# Editing a nanobody against a Latilactobacillus bacteriocin immunity protein

The starting design was a nanobody that sat across a mostly helical face of a bacteriocin immunity protein from Latilactobacillus, using all three CDRs and part of its framework.

Starting nanobody: QVQLVETGGGLVQAGGSLRLSCVASGGNSIILGVGWFRQAPGKERDFVAGIIWFDGTAYYQDSVKGRFTISRDNAKNTVYLQMNSLKPEDTAVYYCKAVAASRDRGYERYSVWGRGTLVTVSS

Target: MKNMPISRQQQIVTLLINLKYELSRQDSIELTTECIDNLTQPELNDFMINVALNQFLKEMTNLIGFEGLKLNQNAAEIVAQLKELSLKKTGRSPLSSLLFSSLFGNW

Here is the predicted structure of the unmutated complex.
Amino acid sequence: MKNMPISRQQQIVTLLINLKYELSRQDSIELTTECIDNLTQPELNDFMINVALNQFLKEMTNLIGFEGLKLNQNAAEIVAQLKELSLKKTGRSPLSSLLFSSLFGNW
Amino acid sequence: QVQLVETGGGLVQAGGSLRLSCVASGGNSIILGVGWFRQAPGKERDFVAGIIWFDGTAYYQDSVKGRFTISRDNAKNTVYLQMNSLKPEDTAVYYCKAVAASRDRGYERYSVWGRGTLVTVSS
Repeated sequence: MKNMPISRQQQIVTLLINLKYELSRQDSIELTTECIDNLTQPELNDFMINVALNQFLKEMTNLIGFEGLKLNQNAAEIVAQLKELSLKKTGRSPLSSLLFSSLFGNW
Repeated sequence: QVQLVETGGGLVQAGGSLRLSCVASGGNSIILGVGWFRQAPGKERDFVAGIIWFDGTAYYQDSVKGRFTISRDNAKNTVYLQMNSLKPEDTAVYYCKAVAASRDRGYERYSVWGRGTLVTVSS
């Protein structure tokens, strides 16, 4: 029971939702929402999760590199963590303090 | 929206312990984080402890650090606050707050509060 980590799929979905909150340009919001929809379907395996996440990251990189999308600091950190998860890395994340501030920071 | 129900409050002597539970249900939503807050008479509602759903990292107000422990049971959508070494100044109504995203509204973030549970610590 304890504070066991949620699944990689659930971590990715949680980060995408937080990223969506940080985005203001409609095409980036729609892209992120589509990825969330793809990853909240039942019965996904690791291959399907990786395909969806990698497709999202490729399209997001295109928006940033070729279509003028600018990310705020929180969004940039979330994208960096999503890249780590696409490589199945499990190291410590400095993102937790940013997420805490985003969720509860008015206290 | 997600509904939250707190249980476990009551009267306890100083030095004692209580365990609060916050059960989240309904709402067709994804939980992003859960926190415990408290409000003493005549004071503003204040943060006590919180847990980030992404990685389970816990945060604590300095005044409760080392005495209180927040934990979660993902399978039961339940968050606990273990309160040890209670002091009279911990007397308050304790509220849980969840931040969640609704599947029905394009994963819009929202927050919701429970009704609270009273903790009274007598000297």

CDR1 lay against target T14, I17 and L103, while CDR2 covered target Q11 and the stretch from S96 to F100. CDR3 reached from target S102 and L103 across I17 and Y21 to D37 and T40. Framework residues F37 and F47 met an aromatic patch formed by target F100, F104 and W107.

Numbering is sequential along each chain and follows no antibody scheme. Both the structures and the binding changes were computed for each variant, not measured. Each step began from the best design so far, the incumbent.

## Step 1: R109Y

R109 in CDR3 hydrogen-bonded to target N18 and S102, including the S102 backbone, and lay against target Y21 and L103. Set against the tyrosine variant, the incumbent was predicted to be by far the better binder. The variant had no reliable pose. A rigid phenol probably could not reproduce the reach and multiple hydrogen bonds of arginine.

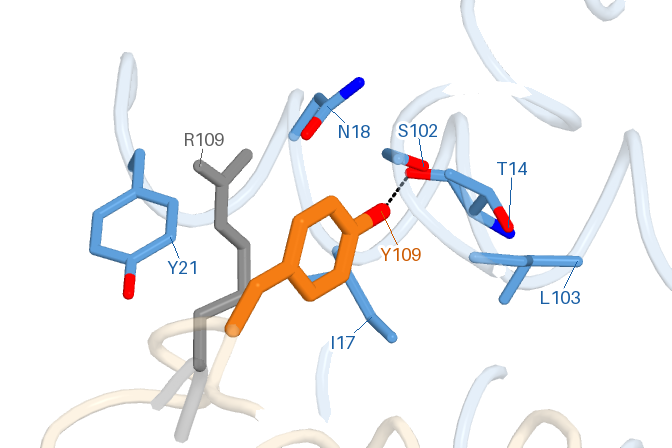
R109Y, with the old side chain gray, the new one orange, and target residues including N18, Y21 and S102 blue. These views use one predicted model apiece and draw its polar contacts as dashes; only those that persist from model to model count as bonds in the text.

## Step 2: G35D

G35 in CDR1 only grazed target F104. Following the edit to aspartate, predicted binding was sharply reduced, and the nanobody could not be placed with confidence. A carboxylate beside that aromatic ring would plausibly be both crowded and poorly solvated.

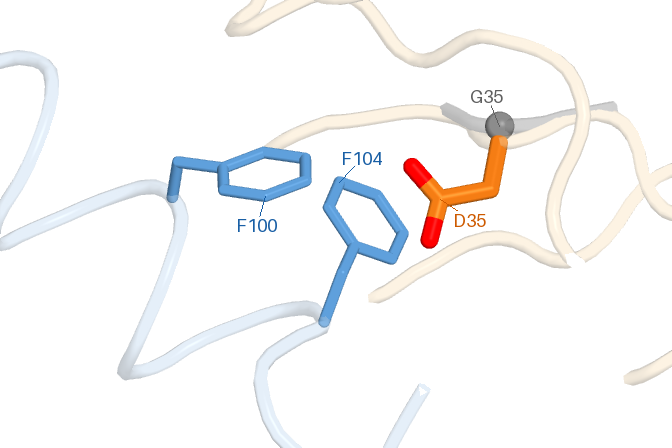
G35D laid onto the incumbent's pose, beside target F100 and F104.

## Step 3: T57N, A101L and R109E

T57 in CDR2 rested on target S96, A101 in CDR3 on target I17, and R109 bridged target N18 and S102. The calculation placed the triple edit far below the incumbent. No trustworthy pose emerged. Replacing arginine's hydrogen-bond donors with an acid was an obvious suspect, but its effect could not be separated from the others.

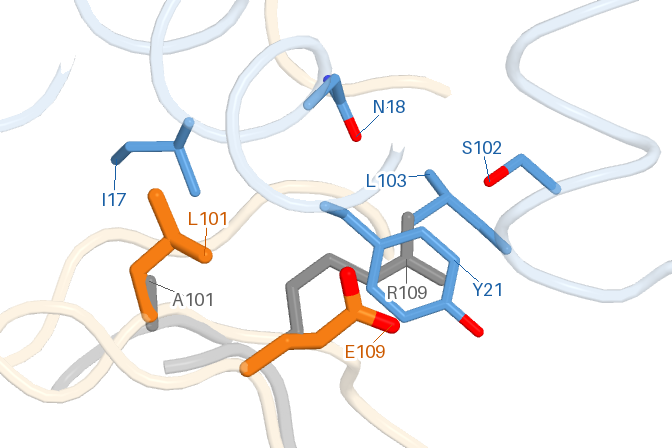
R109E and A101L laid onto the incumbent's pose, near target I17, N18 and S102.

## Step 4: G56L, Y59M and A101S

In CDR2, G56 brushed target N3, while Y59 hydrogen-bonded to the backbone of target S96 and S97 and leaned on target F100. Binder A101 touched target I17. Predicted affinity was about the same after these edits, and the incumbent stayed.

Binder M59 gave up the hydrogen bonds but packed against target S97, F100 and W107, which may have compensated. Binder S101 still touched target I17, and the new leucine found no steady partner. Elsewhere, binder R103 gained a salt bridge to target D37, and binder G106 lost its backbone hydrogen bond to target K20.

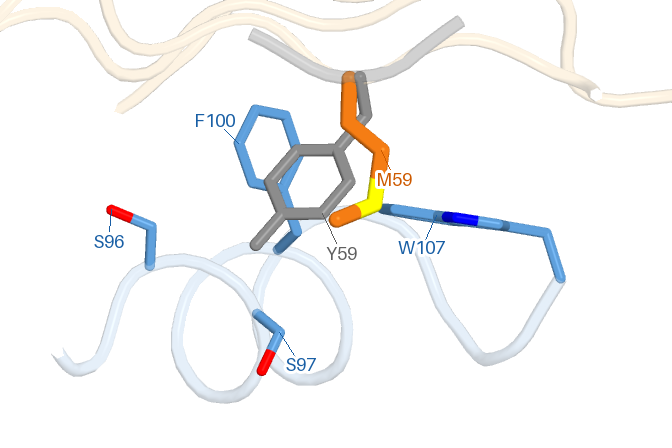
Y59M with target S96, S97, F100 and W107.

## Step 5: F54Y

F54 in CDR2 sat against target Q11, T14 and L99. With tyrosine there, the nanobody was expected to bind more tightly, and this variant became the incumbent.

Y54 packed against target Q11, L15 and L99, hydrogen-bonded to target Q81, and made a backbone hydrogen bond to target Q11. Binder I52 also picked up target S96 and L103, and binder K97 reached target F104. The likely advantage was a hydroxyl that found a polar partner while the ring kept its hydrophobic seat.

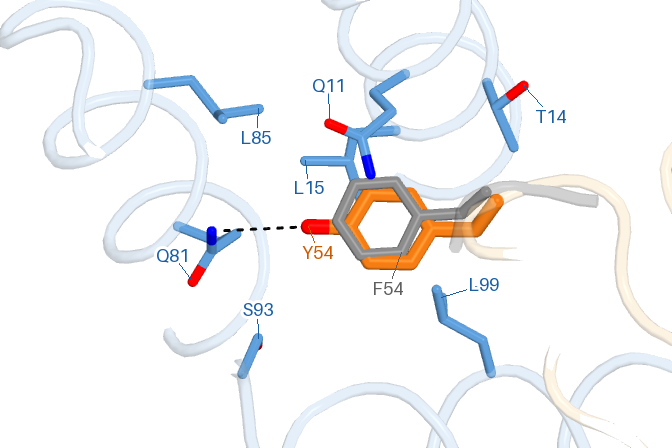
F54Y among target Q11, T14, L15, Q81 and L99.

## Step 6: G33A, Y107V and R109Y

G33 in CDR1 lay just within reach of target L103 and F104. In CDR3, Y107 covered target I17, T33 and I36 and hydrogen-bonded to target D37 and T40, while R109 held target N18 and S102. In the variant, modelled recognition of the target was far poorer, with no dependable pose. R109Y had already been costly alone, so this said little about the other two edits.

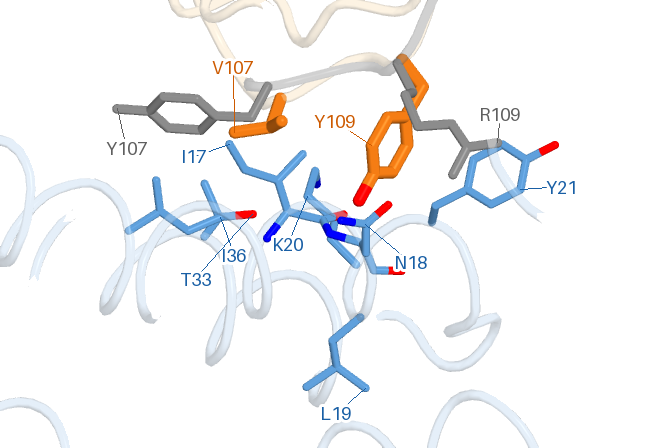
R109Y and Y107V laid onto the incumbent's pose, near target I17, N18, Y21, T33 and I36.

## Step 7: V99L

V99 in CDR3 nestled against target L103 and F104. Compared with the leucine variant, the incumbent was predicted to remain much the stronger binder. The new pose was uncertain. Since both side chains are hydrophobic, shape was the likelier problem: the longer leucine may not have fitted a space suited to compact, β-branched valine.

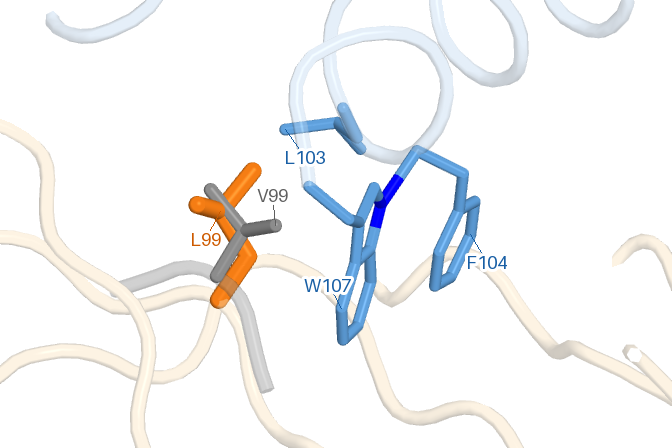
V99L with target L103, F104 and W107.

## Step 8: Y54H, Y59G and R109M

All three binder residues combined packing with hydrogen bonds: Y54 to target Q11 and Q81, Y59 to target S96 and S97, and R109 to target N18 and S102. Following these edits, computed binding fell steeply. No convincing pose remained, perhaps because three separate anchors were disturbed at once.

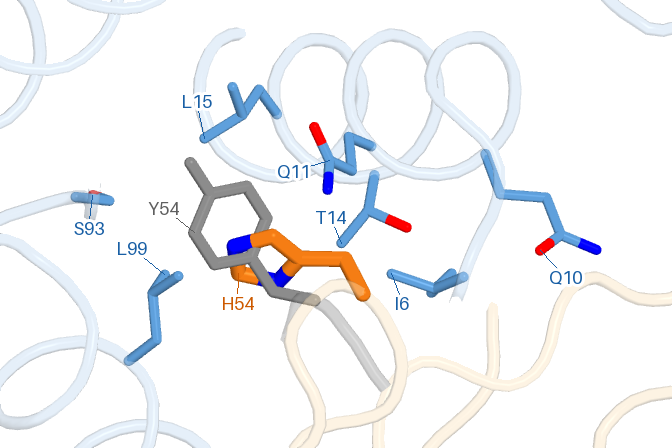
Y54H among target Q11, T14, L15 and L99.

## Step 9: R103K

R103 in CDR3 made only glancing contact with target T40. The prediction put the lysine variant above the incumbent, and the edit was carried forward with F54Y.

K103 formed a salt bridge with target D37. Binder I51 and G56 also gained contacts with target N3, as did binder Y107 with target K20. Lysine may have presented its charge to the aspartate more comfortably, although arginine had made that bridge in step 4 without a net gain, so the bridge was probably not the whole explanation.

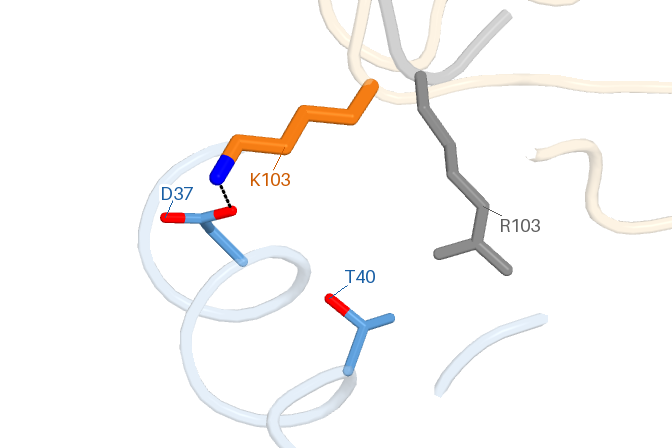
R103K with target D37 and T40.

## Step 10: L32D

L32 in CDR1 lay among target T14, I17 and L103. With aspartate in its place, predicted affinity was greatly diminished versus the incumbent, and no pose could be trusted. The edit presumably removed hydrophobic packing and pushed a charge against a largely nonpolar surface.

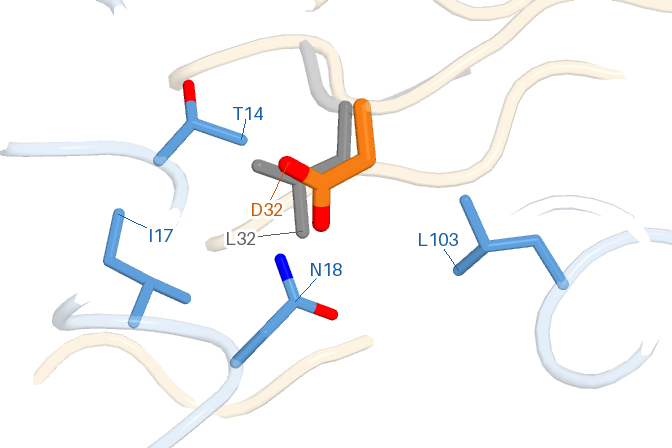
L32D with target T14, I17, N18 and L103.

## Step 11: L32R, G35R and G50N

Binder L32 contacted target T14, I17 and L103, while G35 in CDR1 and G50 in CDR2 skimmed target F104 and F100, respectively. With these edits, the nanobody was expected to bind far less tightly. Its placement was unresolved. As with the aspartates at binder positions 32 and 35, the result suggested that charge suited this hydrophobic region poorly, though no single edit could be blamed.

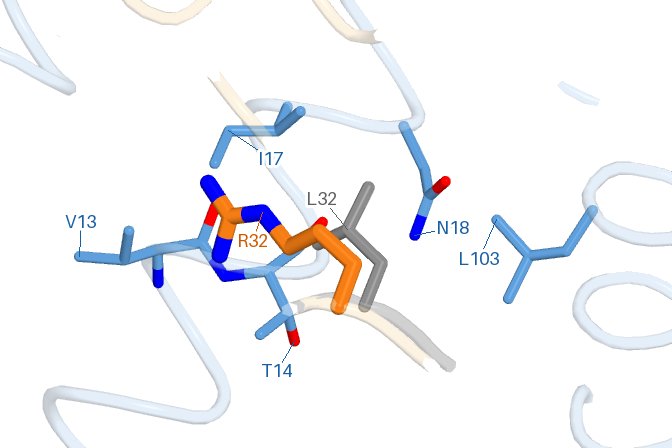
L32R laid onto the incumbent's pose, near target T14, I17 and L103.

## Step 12: D55F, Y59N and R109P

In CDR2, D55 hydrogen-bonded to target S96, and Y59 to the backbone of target S96 and S97. Binder R109 held target N18 and S102 while lying on target I17, Y21 and L103. Predicted recognition was much poorer in this variant than in the incumbent.

Binder F55 packed against target Q11, T14, L15 and S93, but binder N59 kept only target F100, and P109 only target I17. The hydrogen bonds at all three positions were gone, and packing shifted elsewhere, with binder F47 leaving target F100. The new nonpolar contacts apparently did not repay those losses.

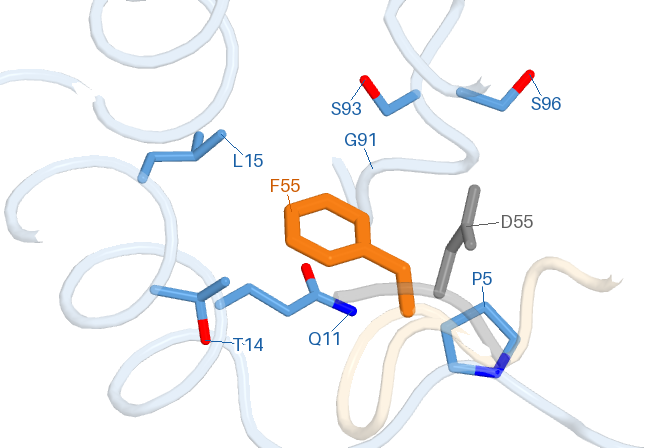
D55F among target Q11, T14, L15, S93 and S96.

## Step 13: W53Y, K97N and Y107W

W53 in CDR2 scarcely reached target I6. In CDR3, K97 rested on target F104, and Y107 lay across target K20, T33, I36 and D37, hydrogen-bonding to target D37 and T40. The variant was predicted to outperform the incumbent as a binder, and all three edits were kept.

Binder W107 packed against target K20, I36 and T40 and retained a hydrogen bond to target D37. Binder Y53 and N97 only grazed target I6 and F104, respectively, and binder K103 lost its salt bridge. The broader indole, or removal of a charge beside target F104, might have helped, but the contacts did not clearly explain the gain.

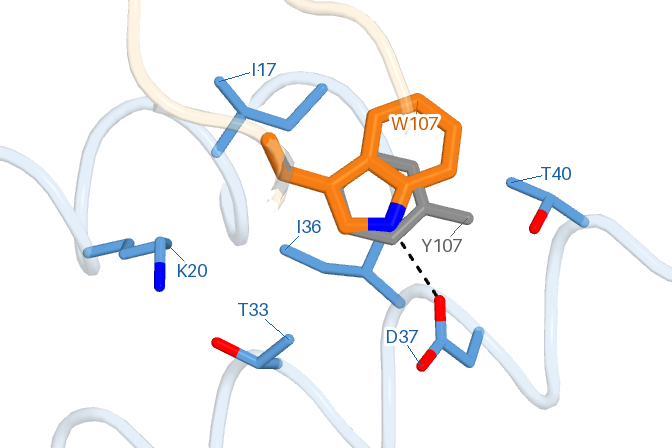
Y107W with target K20, T33, I36, D37 and T40.

## Step 14: I51V, G56K and R109D

In CDR2, I51 packed against target N3 and G56 lightly touched it. Binder R109 still linked target N18 and S102. Following the three edits, modelled binding was heavily reduced, leaving no credible pose. An acid at position 109 again accompanied a large loss, though the CDR2 edits may have contributed.

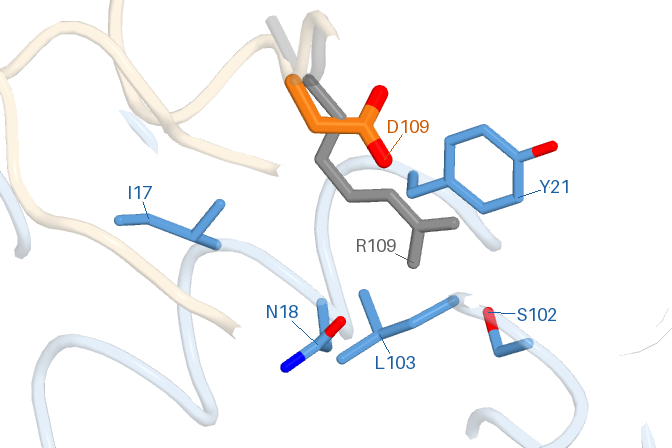
R109D laid onto the incumbent's pose, near target N18, Y21 and S102.

## Step 15: Y59W

Binder Y59 rested its ring on target F100 and hydrogen-bonded to the backbone of target S96 and S97. The calculation ranked the tryptophan variant far below the incumbent, without a well-defined pose. Since methionine had been tolerated in step 4, albeit alongside other edits, the rigid bulk of the indole seemed a likelier cause than the missing hydroxyl alone.

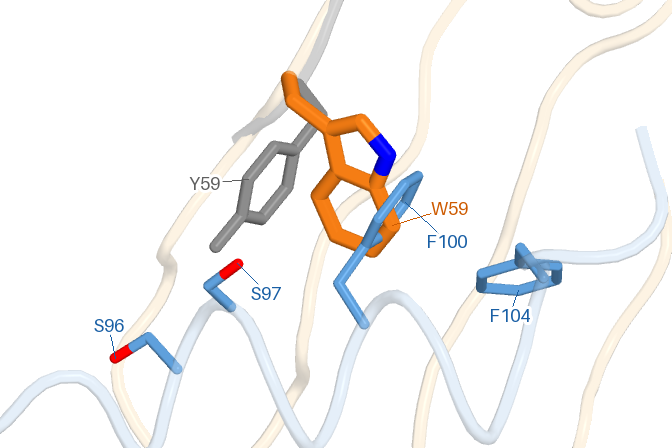
Y59W laid onto the incumbent's pose, beside target S96, S97, F100 and F104.

## Step 16: R109K

Binder R109 stretched over target I17, Y21 and L103, hydrogen-bonding to target N18 and to both the side chain and backbone of target S102. Predicted affinity with lysine was far lower than the incumbent's.

K109 kept its contacts with target I17, Y21 and N18 and added a backbone hydrogen bond to target Y21, but lost target S102 and L103. Contacts around the target's N-terminus also rearranged. Positive charge alone seemed insufficient, and bridging the two helices probably required the guanidinium group.

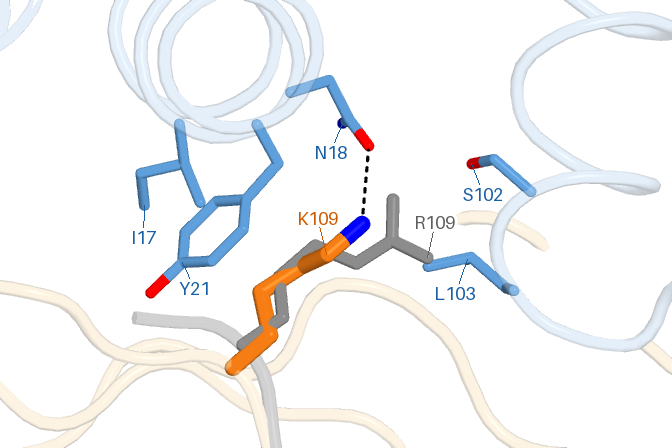
R109K with target I17, N18, Y21, S102 and L103.

## The design carrying W53Y, F54Y, K97N, R103K and Y107W

The best design overall came from step 13. It was predicted to bind far better than the starting nanobody, through a confidently modelled interface.

Final nanobody: QVQLVETGGGLVQAGGSLRLSCVASGGNSIILGVGWFRQAPGKERDFVAGIIYYDGTAYYQDSVKGRFTISRDNAKNTVYLQMNSLKPEDTAVYYCNAVAASKDRGWERYSVWGRGTLVTVSS

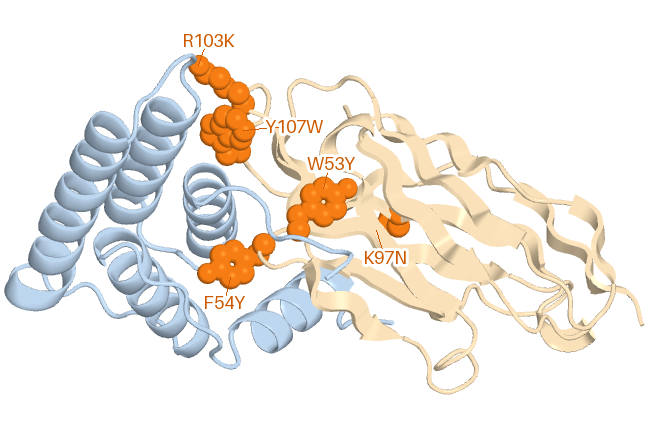
The final complex, with the target pale blue, the binder pale orange, and side chains that differ from the start as orange spheres.

## What this target wants from a binder

The predictions favored a close, nonpolar fit over target I17, F100, L103 and F104. On the binder, that meant leucine at 32, compact valine at 99 and glycine at 35. Position 59 suited tyrosine, with methionine tolerated in one combination.

Around that core, they favored side chains that both pack and hydrogen-bond. Binder R109, joining target N18 and S102, was the clearest case, and tyrosine at 54 improved on phenylalanine, probably by reaching target Q81. Near target D37, lysine was preferred to arginine at binder 103, and an aromatic hydrogen-bond donor suited binder 107, though tryptophan was tested only together with W53Y and K97N.

The predictions argued against charge at binder 32 or 35, extra bulk at 59 or 99, and every replacement tried for R109, even lysine.